Side-chain edits in a minibinder against a bacterial DUF2383 domain-containing protein

The starting design was a 69-residue minibinder, modelled with its first helix lying against the helices of a bacterial DUF2383 domain-containing protein. All structures and binding effects described here were predicted, and none was measured.

Target sequence: MKSLATIGEKDIETIQMALNDAISDMNTELKGDLSDRQRESALDFKNKYTRVFESLKKNPSIYALTEGDLDIMAGGLNDAVQLIDENLSDDLTEQEHSEIMTYKDDCMRIVEILAG

Starting binder sequence: SAELKILERELFHQIFVPVWELWKVIKEAEANGLLGDPDVQRTIAELLAAMAGLSREYEAIDAEFKREQ

A model of the two together, with the target as the first chain:
Amino acid sequence: MKSLATIGEKDIETIQMALNDAISDMNTELKGDLSDRQRESALDFKNKYTRVFESLKKNPSIYALTEGDLDIMAGGLNDAVQLIDENLSDDLTEQEHSEIMTYKDDCMRIVEILAG
Amino acid sequence: SAELKILERELFHQIFVPVWELWKVIKEAEANGLLGDPDVQRTIAELLAAMAGLSREYEAIDAEFKREQ
């Protein structure tokens, strides 16, 4: 595992943004026509992502999180990366493209740190 | 689609996360000189076999979804 000490204060902001984006996307998923199993799965992950998101809002420190919470955090970052890939378009300005790619790269880097 | 996103999230948490958590356990056991212990070796082998089964299921599901796309 790479050192958690390399996760800085700006990285906590990236994590919060990724969790928020992933939670927002799950709300869209839940509006769809899902089976009972799929709906239960999405609600379970949404609840877990939300608890980690709220924990980081209250105390912006990964050292107060359990290993299970860090695994949930990695899932939120991974979901955010996939959302970025889905939403890349030729309509973005150079600045917008650069900003979204920086966000994507930061999410991927943090996932790599969490994965060890 | 929503169904694909739900499946991808499940596979990430049910396959990829347990794989790297197992890897961390293996690295810690190595650092503590425990990889020679038969009980540790058996536990690791059992976990790897279970994860290989899950990985094969993921590959089959992913291949089917790609054909349906």

Near the beginning of that helix, the binder made salt bridges from Lys5 to target Asp25 and Glu86, from Arg9 to target Glu29 and Asp79, and from Glu10 to target Arg37. Binder Ile6 rested against target Leu34, Gln38 and Ala42. The rings of binder Phe12 and His13 occupied the middle of the interface, and binder Val17, Trp20, Glu21 and Lys24 formed its far end.

1. The first design combined p.Trp20Arg and p.Trp23Ala, both in the first helix, and was predicted to bind more tightly than the start. Binder Trp20 had covered target Ala74, Val111 and Ala115. Arg20 kept the Ala115 contact and formed salt bridges with target Glu67 and Asp71. Binder Trp23 had lacked a stable partner, whereas Ala23 grazed target Ala115 and Gly116. Nearby, binder Phe16 settled against target Asp71, Ala74 and Leu114, and binder Glu21 no longer sat close to the like-charged Asp71, although binder Lys24 lost its hydrogen bond to the Leu114 backbone. A positive charge plausibly suited this acidic patch, but neither edit was tested alone. Both were carried forward in the working design.

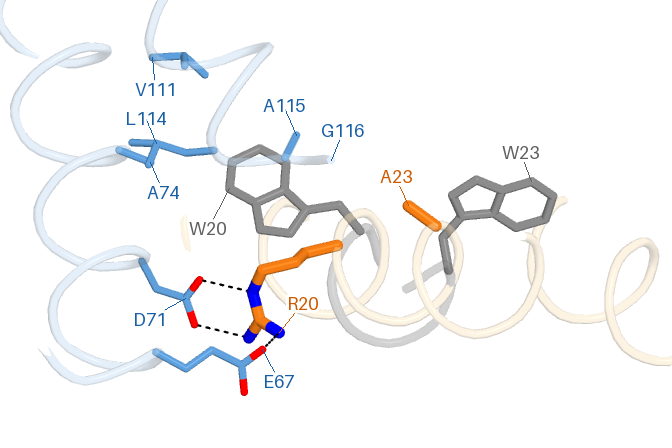
The edits p.Trp20Arg and p.Trp23Ala, with old side chains in gray, new ones in orange, and target residues including Glu67, Asp71 and Ala115 in blue. These views use one predicted model apiece and draw its polar contacts as dashes; only those that persist from model to model count as bonds in the text.

2. With p.Arg9Phe in the first helix and p.Gln69Asn at the binder's tail, the design ranked lower than the working design. Phe9 still lay against target Met26 and Phe45 and touched Asp79, but a neutral ring could not keep the salt bridges to Glu29 and Asp79. Binder His13 also lost its hydrogen bond to target Tyr49. New contacts, including a bridge from binder Lys5 to Asp79, did not make up the difference. Since position 69 had no lasting target contact in either form, losing the arginine was the likelier cause. Both edits were dropped.

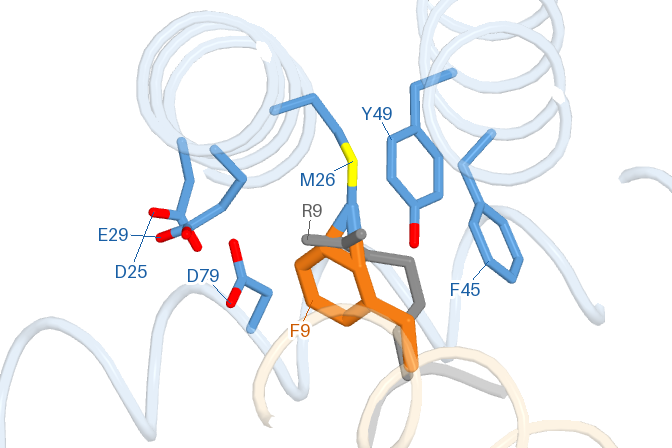
The edit p.Arg9Phe among target residues including Met26, Glu29, Phe45 and Asp79.

3. The edit p.Val17Lys was predicted to be harmless, though no help. Binder Val17 had rested on target Asp71, and the lysine only brushed that residue, forming no salt bridge. Placing a positive charge near a negative one was evidently not enough to pair them. Valine stayed.

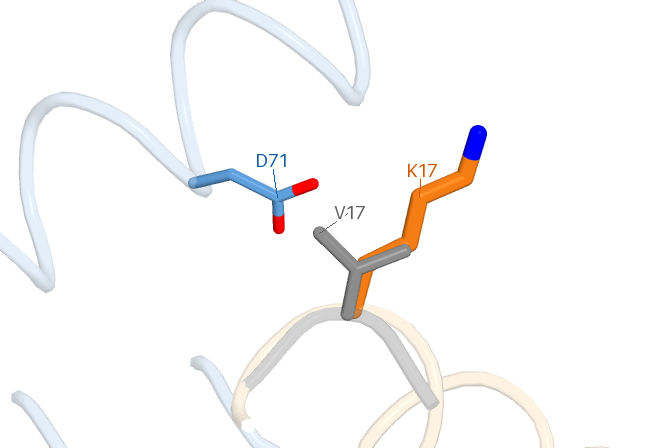
The edit p.Val17Lys beside target Asp71.

4. The design pairing p.His13Asn with p.Arg20Val ranked far lower. It could not be placed reliably on the target, so its new contacts were unknown. In the working design, binder His13 had touched target Phe45 and Ile72 and hydrogen-bonded to Tyr49, while binder Arg20 had bridged to target Glu67 and Asp71. Shortening both side chains and removing the charge may have loosened the middle and far end of the interface together, but the cost could not be assigned to either edit. Neither was kept.

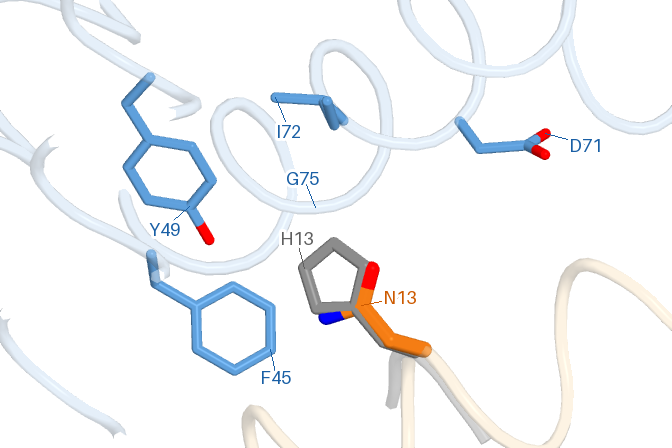
The edit p.His13Asn with target residues including Phe45, Tyr49 and Ile72.

5. Making p.Gln69Arg left the ranking about level. Neither glutamine nor arginine held on to the target from this terminal loop position, so the added charge had no apparent partner there. Elsewhere, binder Ala23 sat more firmly against target Gly116, without a clear benefit. The working design was unchanged.

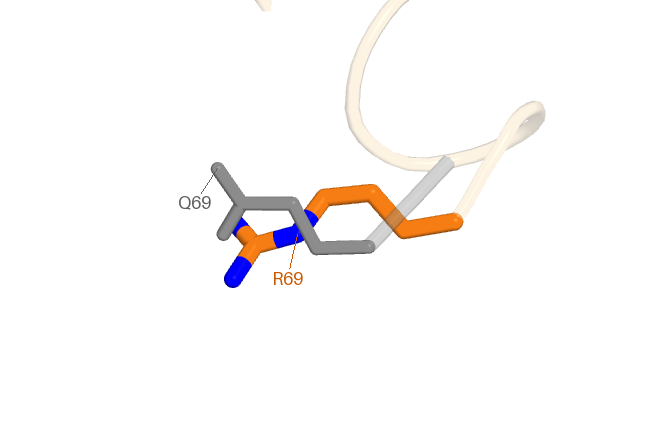
The edit p.Gln69Arg, with the old binder laid onto the new pose and no target residue near enough to draw.

6. A design carrying p.Ala23Ser was predicted to bind about as tightly as the working design. Where binder Ala23 had skimmed target Ala115 and Gly116, serine leaned on Gly116 and hydrogen-bonded to its backbone. Such a bond at the rim of an interface may do little more than replace one with water. Alanine was retained.

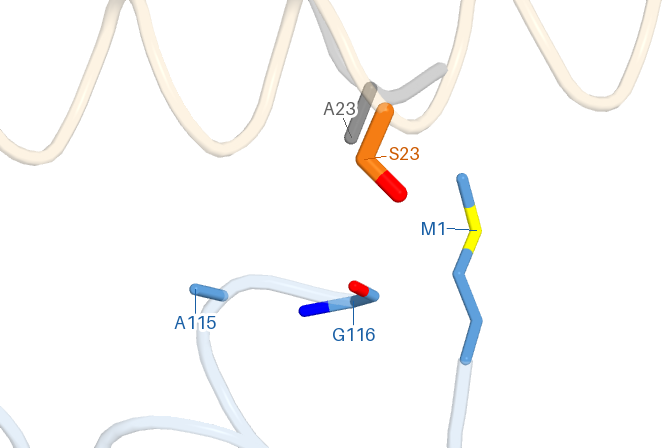
The edit p.Ala23Ser near target Met1, Ala115 and Gly116.

7. The first-helix edit p.Glu8Ser was predicted to be neutral. In the working design, binder Glu8 both lay against target Gln82 and hydrogen-bonded to it. The shorter serine kept a hydrogen bond and gave up the packing, which suggested that the glutamate's extra reach and charge offered little net benefit. The edit was not adopted.

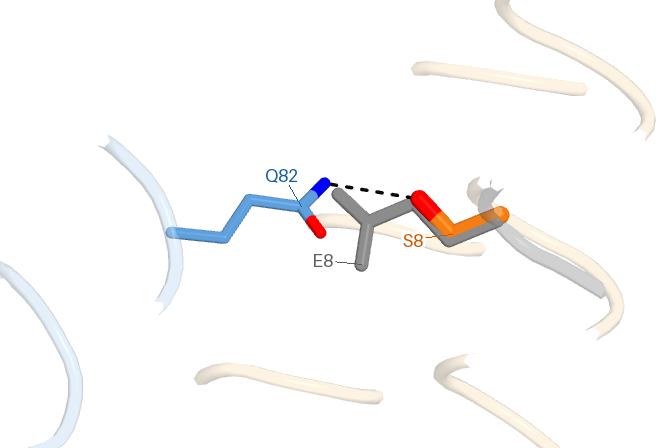
The edit p.Glu8Ser beside target Gln82.

8. At the same position, p.Glu8Met gave a design predicted to bind far more tightly. Methionine lost the glutamate's hydrogen bond to target Gln82 and made only glancing contact with it, while distant binder Ala23 settled against target Gly116. These contacts did not explain so large a gain. Methionine favors helices more than serine does, so it may have removed a negative charge near an acidic target while keeping the helix stable, but that remained conjecture. Met8 joined the working design.

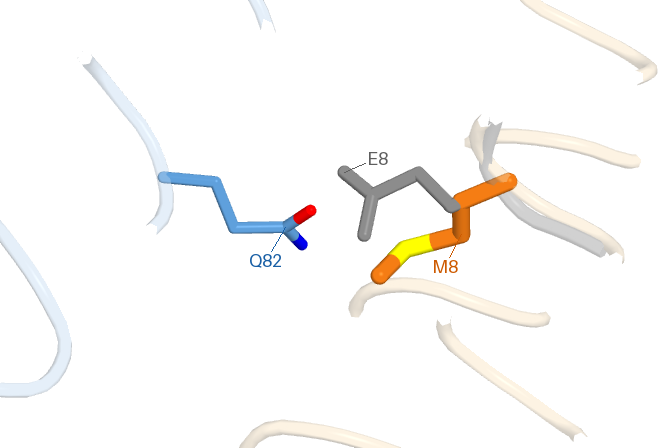
The edit p.Glu8Met beside target Gln82.

9. With p.Phe12Gln, the design ranked about the same as the updated working design. Binder Phe12 had spread across target Ala74, Gly75 and Asn78, whereas glutamine reached only Asn78. The hydrogen bond from binder Tyr58 to Asn78 also disappeared, as did the contact between binder Lys5 and target Glu29. These losses carried no evident cost, but there was no gain either, and phenylalanine stayed.

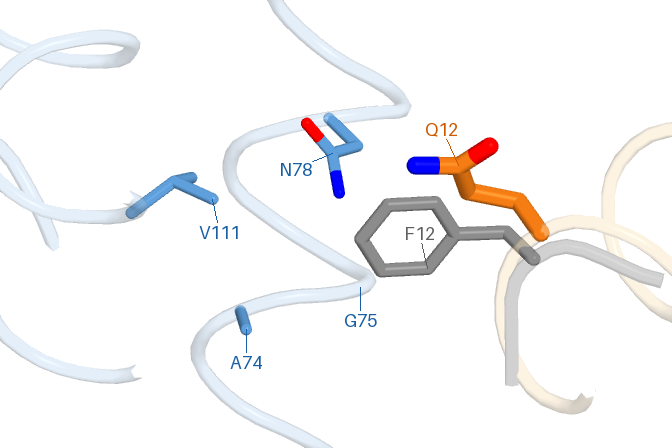
The edit p.Phe12Gln facing target Ala74, Gly75, Asn78 and Val111.

10. The edit p.Phe12His was predicted to be harmful. Histidine touched target Asn78 and hydrogen-bonded to it, but lost the phenylalanine's contacts with target Ala74 and Gly75. Glutamine had lost those same contacts without penalty, so that alone could not explain the result. Perhaps a rigid polar ring fitted this shallow surface less easily than a flexible polar chain did. The working design kept Phe12.

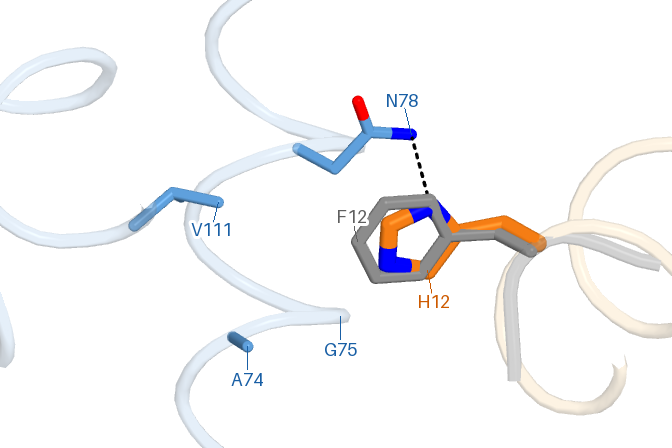
The edit p.Phe12His facing target Ala74, Gly75, Asn78 and Val111.

11. The edit p.Ala23Ser came up again, now alongside binder Met8, and made no appreciable difference to the ranking. Serine preserved the alanine's contact with target Gly116 and added a hydrogen bond to its backbone. That bond had now brought no predicted advantage in either background, and Ala23 remained.

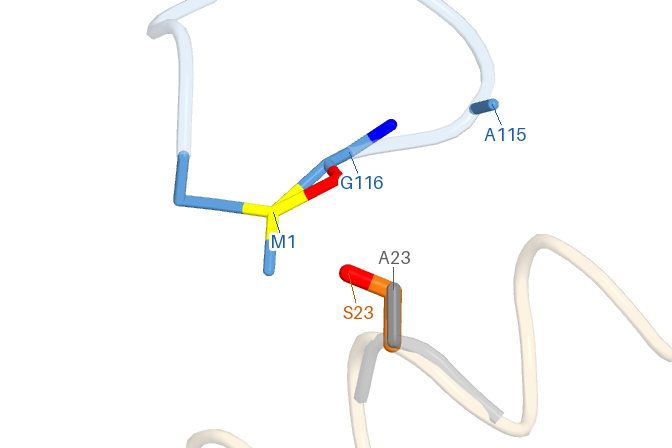
The edit p.Ala23Ser with target Met1, Ala115 and Gly116.

12. The design with p.His13Leu ranked level with the working design. Leucine stayed against target Phe45 but lacked the histidine's contact with Ile72 and hydrogen bond to Tyr49. Binder Glu10 and Phe16 picked up contacts with target Phe45 and Val111, respectively, while some packing near the beginning of the helix was lost. The hydrogen bond thus seemed dispensable, at least with a hydrophobic side chain in its place. The edit was not carried forward.

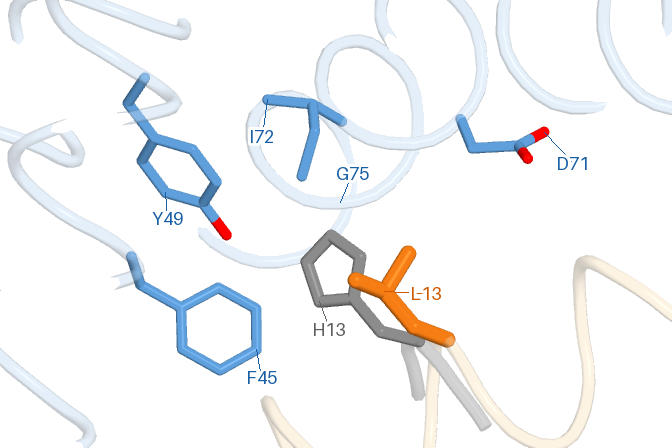
The edit p.His13Leu with target residues including Phe45, Tyr49 and Ile72.

13. In the binder's second helix, p.Met51Ile was predicted to be helpful. Neither methionine nor isoleucine made a persistent contact with the target, so the interface offered no explanation. The stiffer, branched side chain might have improved the binder's own packing and so steadied the binding helix. Ile51 entered the working design.

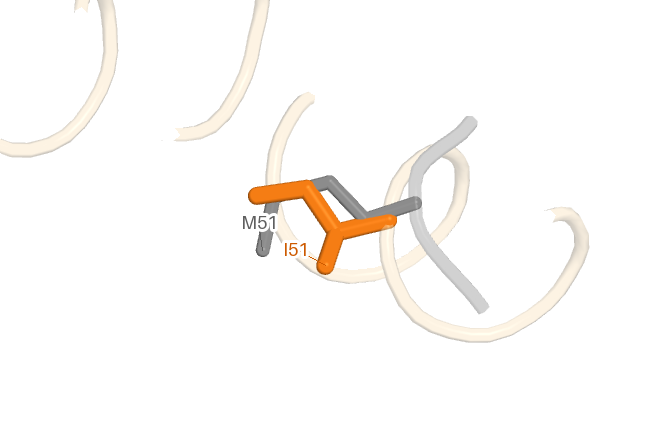
The edit p.Met51Ile, with no target residue near enough to draw.

14. Also in the second helix, p.Tyr58Ser left predicted binding essentially unchanged. Binder Tyr58 had hydrogen-bonded to target Asn78, and the much shorter serine no longer engaged the target. The bond therefore appeared to contribute little. Tyrosine was retained.

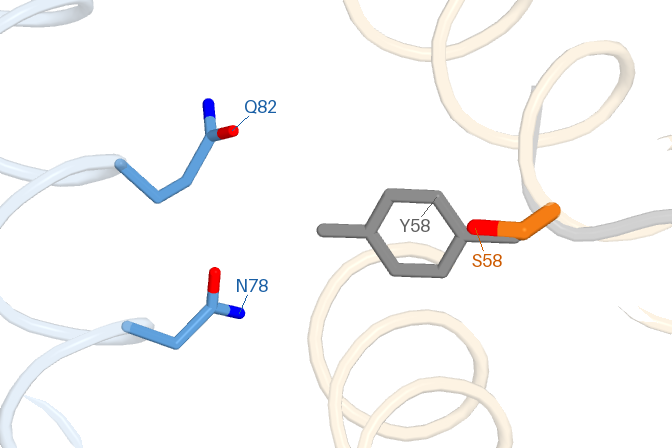
The edit p.Tyr58Ser with target Asn78 and Gln82.

15. The design bearing p.Tyr58Leu ranked neither clearly higher nor lower. Leucine could not form the hydrogen bond to target Asn78 and found no other partner on the target, while binder His13 gained packing against target Tyr49. Position 58 had now tolerated both a small polar and a hydrophobic replacement. The working design stayed as it was.

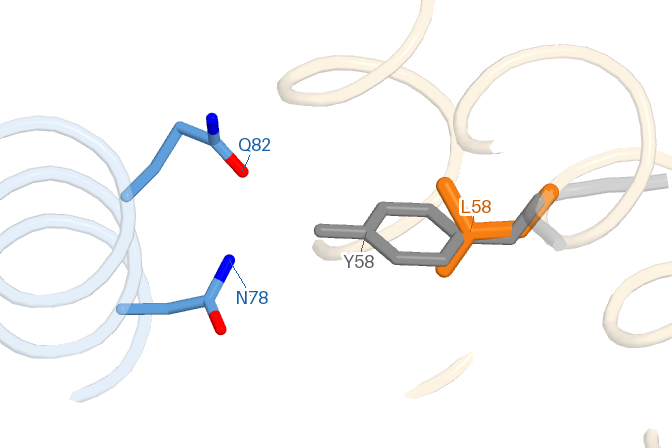
The edit p.Tyr58Leu with target Asn78 and Gln82.

16. Back in the first helix, p.Val17Gln was predicted to be neutral. By this stage binder Val17 only skimmed target Asp71, and glutamine made no sustained target contact. Together with the lysine result, this suggested that the position bore little of the interface. The edit was set aside.

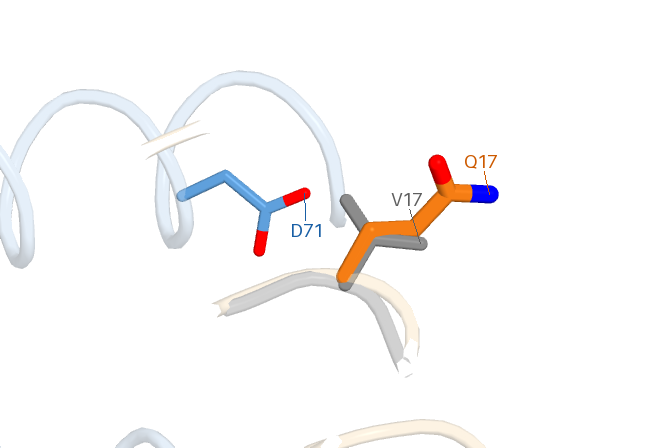
The edit p.Val17Gln beside target Asp71.

The best design overall was design 13, which carried p.Glu8Met, p.Trp20Arg, p.Trp23Ala and p.Met51Ile. It ranked far higher than the start, and its interface was predicted with confidence.

Final binder sequence: SAELKILMRELFHQIFVPVRELAKVIKEAEANGLLGDPDVQRTIAELLAAIAGLSREYEAIDAEFKREQ

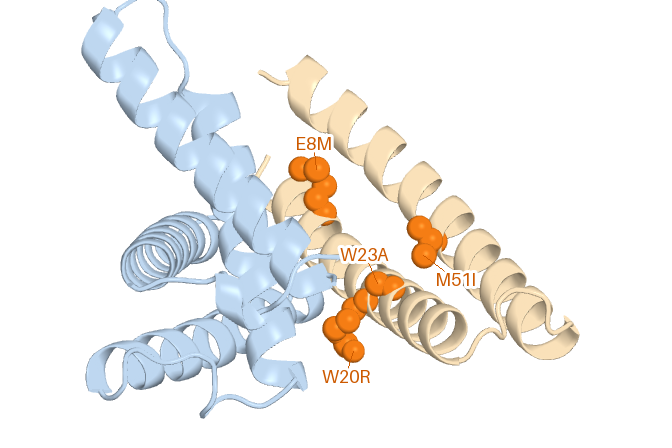
The whole final complex, with the target in pale blue, the binder in pale orange, and side chains that differ from the start as orange spheres.

Taken together, the predictions favored a helix with positive side chains at both ends of its binding face and hydrophobic packing between them. In the final model, binder Lys5 and Arg9 paired with the target's acidic cluster of Asp25, Glu29, Asp79 and Glu86, and binder Glu10 met target Arg37. At the far end, binder Arg20 bridged to target Glu67 and Asp71, and binder Lys24 also reached Glu67. Binder Ile6, Phe12, His13 and Phe16 supplied much of the packing, though glutamine was tolerated at position 12 and leucine at 13.

The predictions also favored methionine at binder position 8 and isoleucine at 51, for reasons the contacts did not reveal, and a small residue at 23 in company with Arg20. They were indifferent to the replacements tried singly at 17, 58 and 69. The changes they argued against were histidine at 12, the combination of Asn13 with Val20 and, most likely, trading the charge of Arg9 for an aromatic ring.